# Shaping an antibody interface against a DUF2285 domain

The site on this DUF2285 domain-containing protein from an unclassified Mesorhizobium poses a problem of fit. Its helices display methionines, leucines and small alanines among polar and charged groups, so a binder must cover an uneven, oily surface without stranding those groups away from water or a partner. All structures and outcomes here are computed, and experiments might show otherwise.

Target sequence: MEEEAWIDNETPELAEVTPYDVAHFQTYAVLLMSEAMGLDWRKVARAILNIDAERQPERARRAWTSHLARARWLATSGCGQLQSDRLQ

Starting antibody Fv: VH: QVQLVQSGAEVKKPGASVKVSCKASGYTFKYNLYHWVRQAPGQGLEWMGYILTKAGVSNYHQNFKDRVTMTRDTSISTAYMELSRLRSDDTAVYYCAYMPLNLLVLFKFDPWGQGTTVTVSS VL: DIVMSQSPSSLSASVGDRVTITCKSSQSLLPSVLGANLLAWYQQKPGKSPKLLIYWASRRASGVPDRFSGSGSGTDFTLTISSLQPEDFATYYCQQSFNPTTFGQGTKLEIK

Binder residues are marked HC (heavy chain) or LC (light chain), and unmarked residues belong to the target. Numbering is sequential along each chain. Each candidate is built on the running best and compared with it.

## Contacts around F25, Q26 and R72

What happens when HC N102->G removes an amide side chain from CDR-H3?

Prediction: The candidate is about as likely to bind, by the model, and the start remains the running best. Asparagine rests against F25, whereas glycine only grazes A29. Elsewhere, HC L103 loses L32 and HC V57 gains K43. The amide appears dispensable.

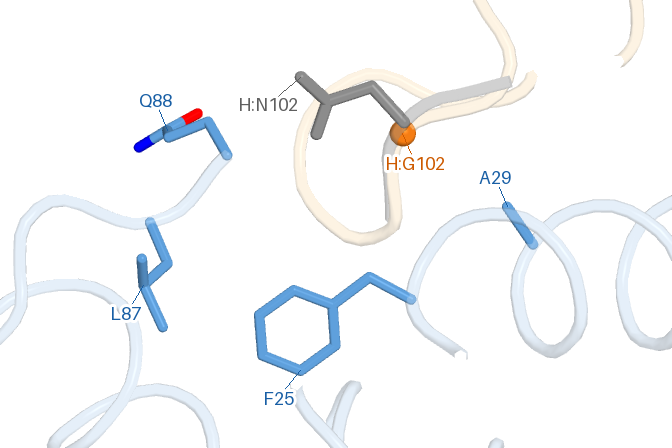
HC N102->G, with the old side chain in gray, the new residue in orange, and target F25, A29, L87 and Q88 in blue. In every panel, a dashed line is a polar contact in that particular model; some don't hold up in repeat predictions, and the text doesn't count them.

How does HC K54->R, an exchange of positive residues in CDR-H2, fare?

Prediction: Predicted binding is essentially unchanged, and lysine stays. Its salt bridge with E4 gives way to arginine packing against Q26. Exposed salt bridges compete with water, which may explain why this one seems to count for little.

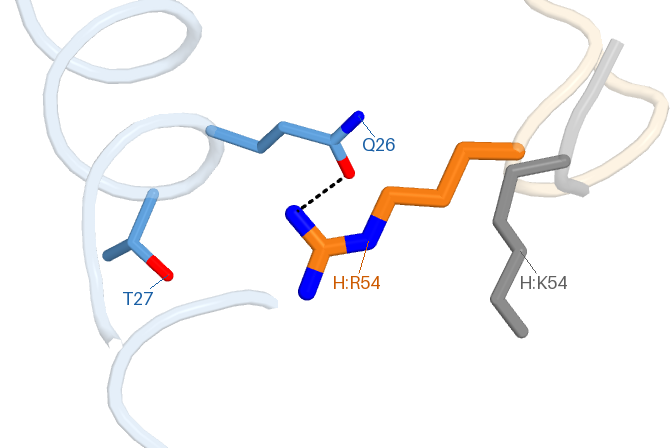
HC K54->R near target Q26 and T27, with the old binder laid onto the new pose.

What follows from LC V33->G in CDR-L1?

Prediction: This is a far better predicted binder, and it becomes the running best. Valine lies against L32 and R72, while glycine merely brushes R72 and T76. HC V57 gains K43, and HC L101 loses M33. These contacts hardly explain so large a gain. Perhaps the branched valine crowds the target, or glycine allows a more comfortable loop shape.

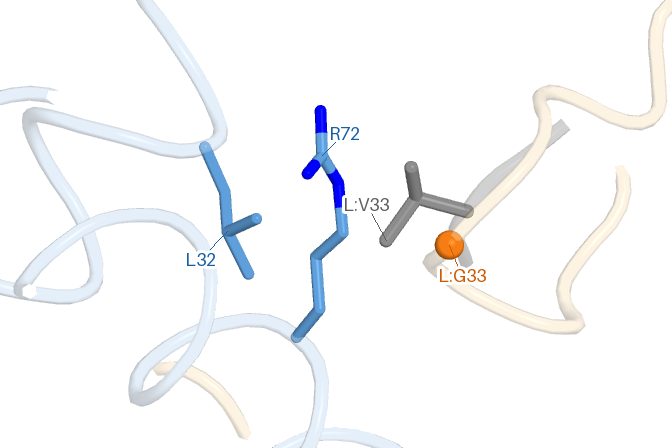
LC V33->G beside target L32 and R72.

What does HC Y31->D do in CDR-H1?

Prediction: Binding becomes far less likely, by the model, so tyrosine is kept. Tyrosine contacts Q26 and I48 and makes a backbone hydrogen bond to Q26. Aspartate retains only the packing against Q26, which also loses its contact with HC F29 and its hydrogen bond with HC K30. A large ring probably helps seat this whole stretch of loop in a way a short carboxylate cannot.

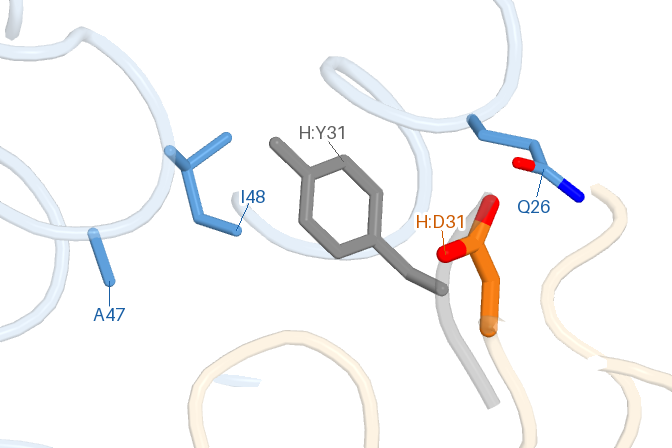
HC Y31->D with target Q26, A47 and I48.

## The helix end at A36 and its surroundings

How does the design respond to an extra methyl group in CDR-L3, from LC S97->T?

Prediction: It becomes a far poorer predicted binder, and serine stays. Serine sits at the fringe of A36 and M37, but with threonine the complex cannot be modelled reliably. There may be no room for a branched side chain, although no dependable contacts are available to confirm this.

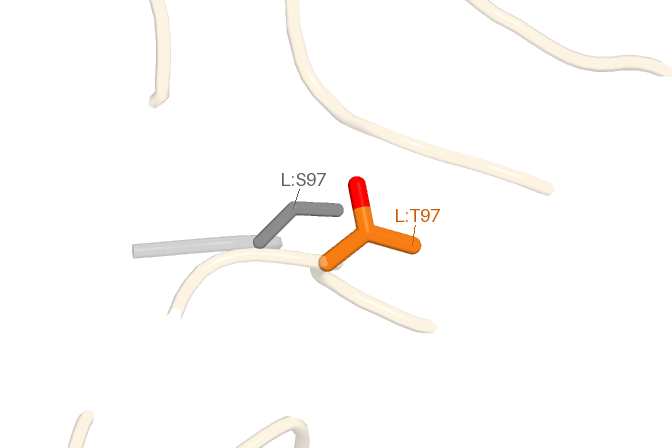
LC S97->T, with no target residue near enough to be drawn.

What is the effect of HC F107->M in CDR-H3?

Prediction: By the model, this candidate is far less likely to bind, and it is set aside. Phenylalanine covers M33, A36 and M37, while the methionine variant has no trustworthy placement on the target. Both residues are nonpolar, which suggests that the ring's broad, rigid shape matters.

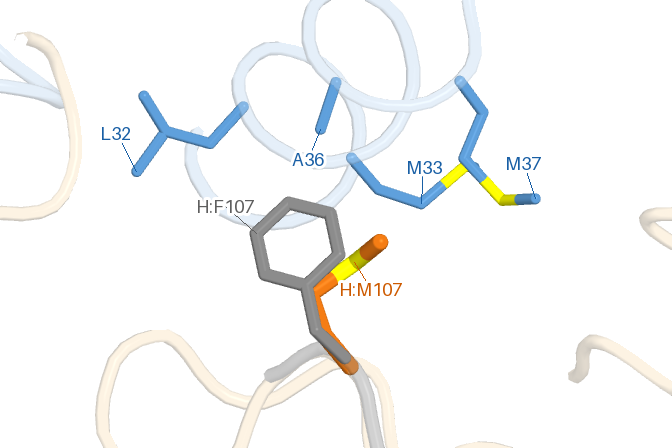
HC F107->M with target L32, M33, A36 and M37.

What comes of LC P31->Y in CDR-L1?

Prediction: The result is a better predicted binder and the new running best. Proline has no consistent contact. Tyrosine lies along L32, E35 and A36, hydrogen bonding to E35 and the backbone of L32. A ring tipped with a hydroxyl seems well suited to this partly polar patch. HC L104 also gains C79 and LC L34 gains L32, while HC V57 leaves K43 and both HC Y50 and HC N59 lose hydrogen bonds to the M37 backbone.

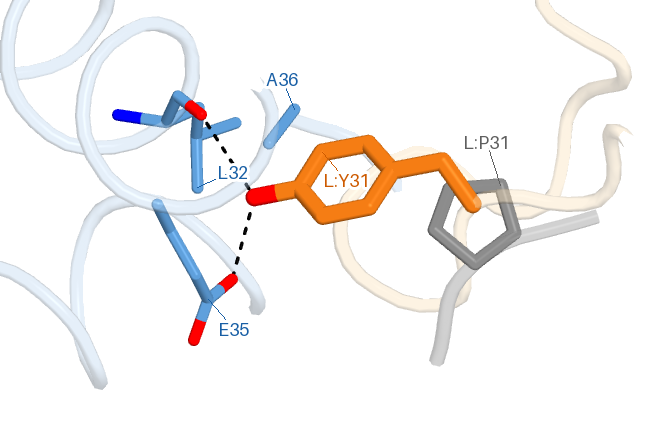
LC P31->Y alongside target L32, E35 and A36.

How does the neighbouring substitution LC S32->N compare?

Prediction: The model finds binding about equally likely, and serine is retained. Its hydrogen bond to R72 dwindles to a glancing contact with asparagine, so that bond probably contributes little.

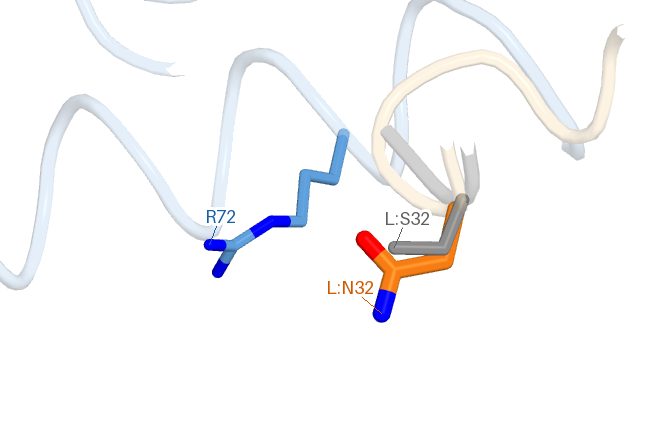
LC S32->N near target R72.

What does the CDR-H2 pair HC V57->L / HC S58->T bring?

Prediction: The candidate is more likely to bind, by the model, and both substitutions carry forward. Valine scarcely reaches L39 and A47, whereas the longer leucine settles against L39 and K43. Threonine skims L39, where serine has no lasting contact. HC H35 gains M37, HC K54 gains A47, and HC Y50 recovers its hydrogen bond to the M37 backbone, though some packing is lost, including HC Y50 against L39. Leucine's reach is a plausible cause, but neither substitution is tested alone.

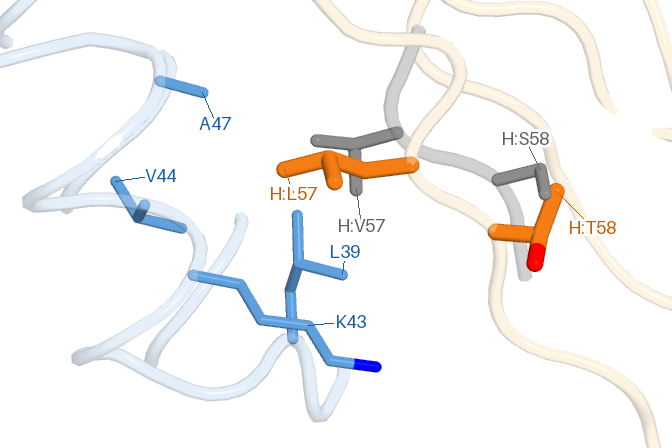
HC V57->L / HC S58->T with target L39, K43, V44 and A47.

What happens when LC F98->S takes a ring out of CDR-L3?

Prediction: Predicted binding holds level, leaving the running best as it is. Phenylalanine leans on A36, while serine only approaches A36 and M37, and the backbone hydrogen bond between LC N99 and A36 disappears. Neither interaction looks essential here.

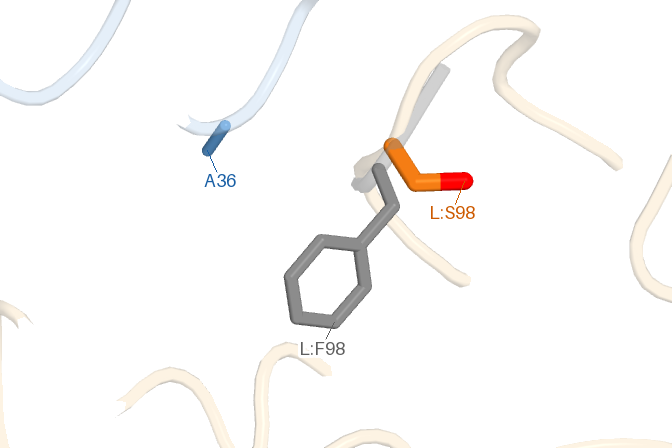
LC F98->S beside target A36.

## The helical face around A29 and its borders

How is a negative charge in CDR-H3, from HC L103->E, received?

Prediction: It gives a poorer predicted binder, and leucine stays. Leucine nestles among F25, Y28, A29, L32 and L74, but glutamate makes only faint contact with A29 and R86. Other contacts shift, with gains for HC Y31 and HC L101 and losses at M37 and A47. The likely reason is the cost of burying a carboxylate in a hydrophobic pocket.

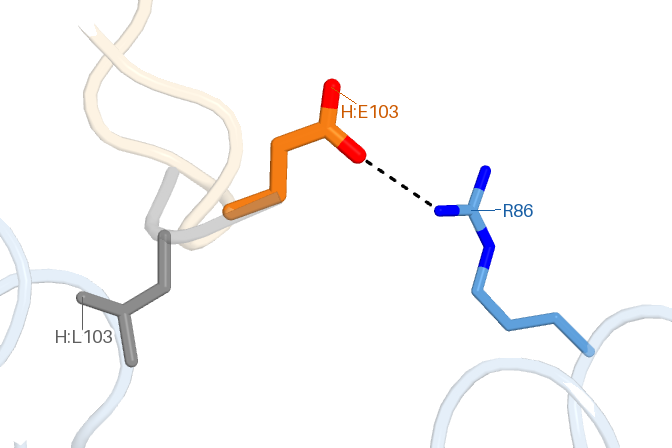
HC L103->E near target R86, with the old binder laid onto the new pose.

What results from HC L106->Q / HC F107->L in the same loop?

Prediction: The model makes this candidate far less likely to bind, and neither substitution is kept. HC L106 covers A29 and L32, whereas glutamine finds no stable partner. At HC position 107, leucine holds M33 but gives up A36 and M37. New contacts elsewhere, such as HC V105 with L32, come with further losses. Thinner nonpolar coverage probably explains the drop, though the blame cannot be divided between the two.

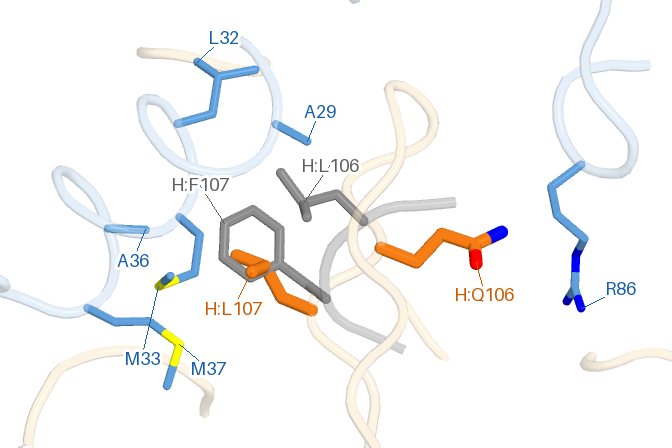
HC L106->Q / HC F107->L with target A29, L32, M33, A36 and M37.

Where does HC F29->S in CDR-H1 leave the design?

Prediction: It is a comparable predicted binder, and the substitution is not adopted. Phenylalanine is only marginally in contact with Q26 in the running best. Serine hydrogen bonds to Q26, and LC S32 gains a bond to R72. Such bonds may do little more than replace bonds to water.

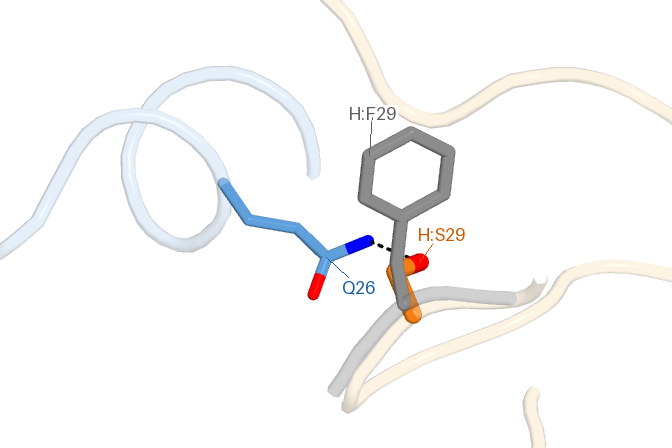
HC F29->S next to target Q26.

What follows when HC Y31->F / LC N99->D alters CDR-H1 and CDR-L3 together?

Prediction: Binding is about as likely as before, by the model, and the running best stands. Phenylalanine preserves tyrosine's contacts with Q26 and I48, including the backbone hydrogen bond, and adds V30. Aspartate, like asparagine, bonds backbone to backbone with A36 and lies against M37 and G38. Ring and backbone interactions survive, which probably accounts for the tolerance.

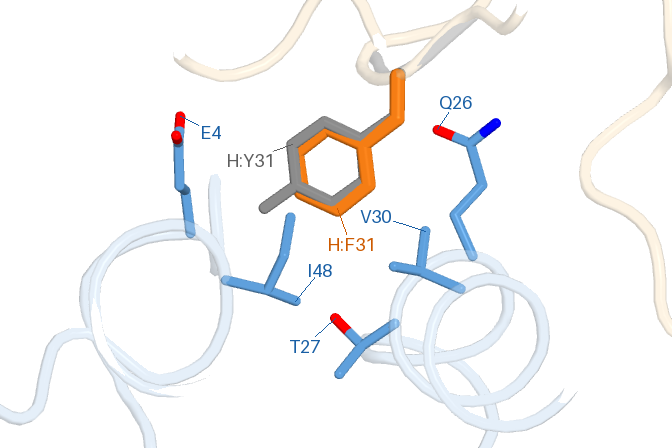
HC Y31->F with target Q26, V30 and I48.

How do tyrosines in CDR-H3 and CDR-L1, HC L103->Y / LC G33->Y, perform?

Prediction: Together they make a poorer predicted binder and are dropped. HC Y103 keeps leucine's partners and adds A75 and L82. LC Y33 presses against L32, E35, L68 and R72, where glycine hardly meets the surface, while LC Y31 and LC L34 both lose their packing with L32. Crowding in CDR-L1 would fit the earlier valine result, but either tyrosine could be responsible.

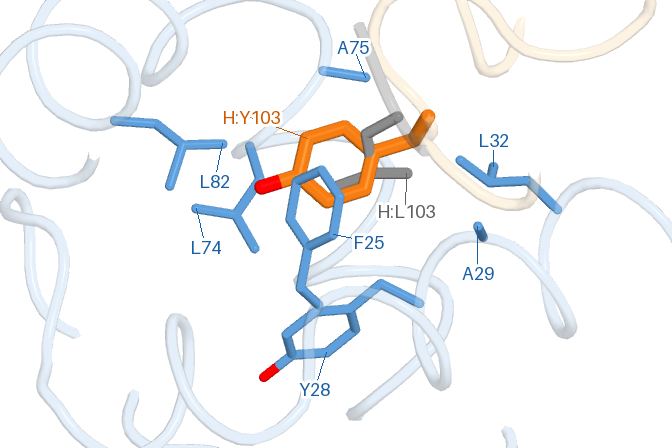
HC L103->Y among target F25, Y28, A29, L32, L74, A75 and L82.

What is the effect of HC F29->A / HC L104->F, in CDR-H1 and CDR-H3?

Prediction: The model sees no clear change in the likelihood of binding, so neither is carried forward. Alanine, like the ring it replaces, just brushes Q26. HC F104 extends leucine's contacts with C79 and Q83 to F25, L82 and R86. Among other shifts, HC L52 loses V30 and HC K54 loses A47 and I48, so gains and losses may cancel.

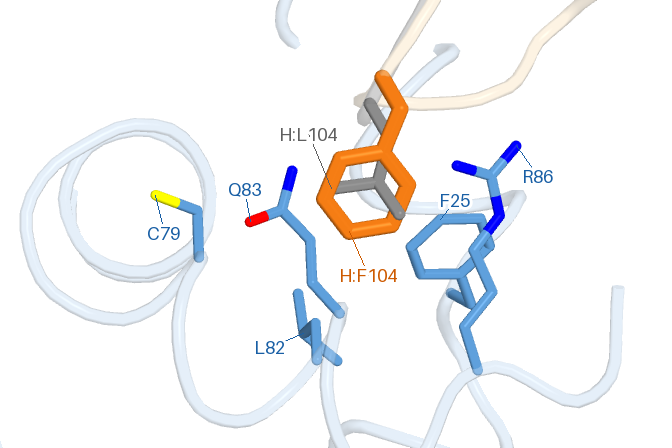
HC L104->F with target F25, C79, L82, Q83 and R86.

## The interface as a whole

The overall best design carries LC V33->G / LC P31->Y / HC V57->L / HC S58->T. It is a far better predicted binder than the start, and its interface is modelled with confidence.

Final sequence: VH: QVQLVQSGAEVKKPGASVKVSCKASGYTFKYNLYHWVRQAPGQGLEWMGYILTKAGLTNYHQNFKDRVTMTRDTSISTAYMELSRLRSDDTAVYYCAYMPLNLLVLFKFDPWGQGTTVTVSS VL: DIVMSQSPSSLSASVGDRVTITCKSSQSLLYSGLGANLLAWYQQKPGKSPKLLIYWASRRASGVPDRFSGSGSGTDFTLTISSLQPEDFATYYCQQSFNPTTFGQGTKLEIK

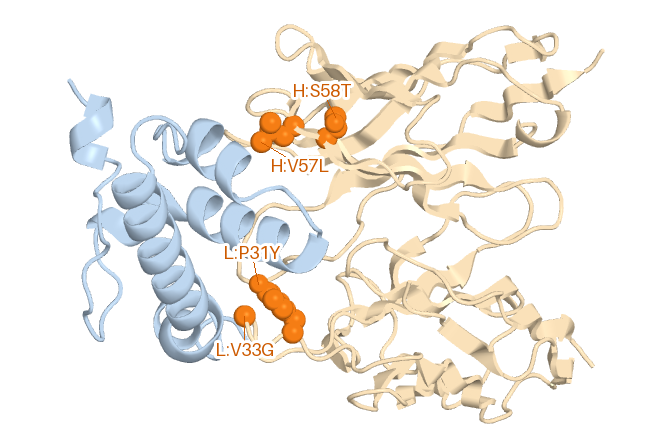
The whole final complex, with the target in pale blue, the binder in pale orange and side chains that differ from the start as orange spheres.

The predictions favor a nonpolar centre built from CDR-H3: leucine at HC 103 among F25, Y28 and L74, phenylalanine at HC 107 across M33, A36 and M37, and probably leucine at HC 106. Around it, they favor an aromatic ring at HC 31 against Q26 and I48, tyrosine at LC 31 for packing and hydrogen bonds at L32 and E35, and the pair HC L57 and HC T58 near L39. Small residues do best at two positions, glycine at LC 33 and serine at LC 97.

HC 29, 54 and 102 and LC 32 and 98 tolerate the substitutions tried. The changes to avoid, by the model, are acidic side chains at HC 31 or HC 103, loss of the ring at HC 107, and added bulk at LC 33 or LC 97.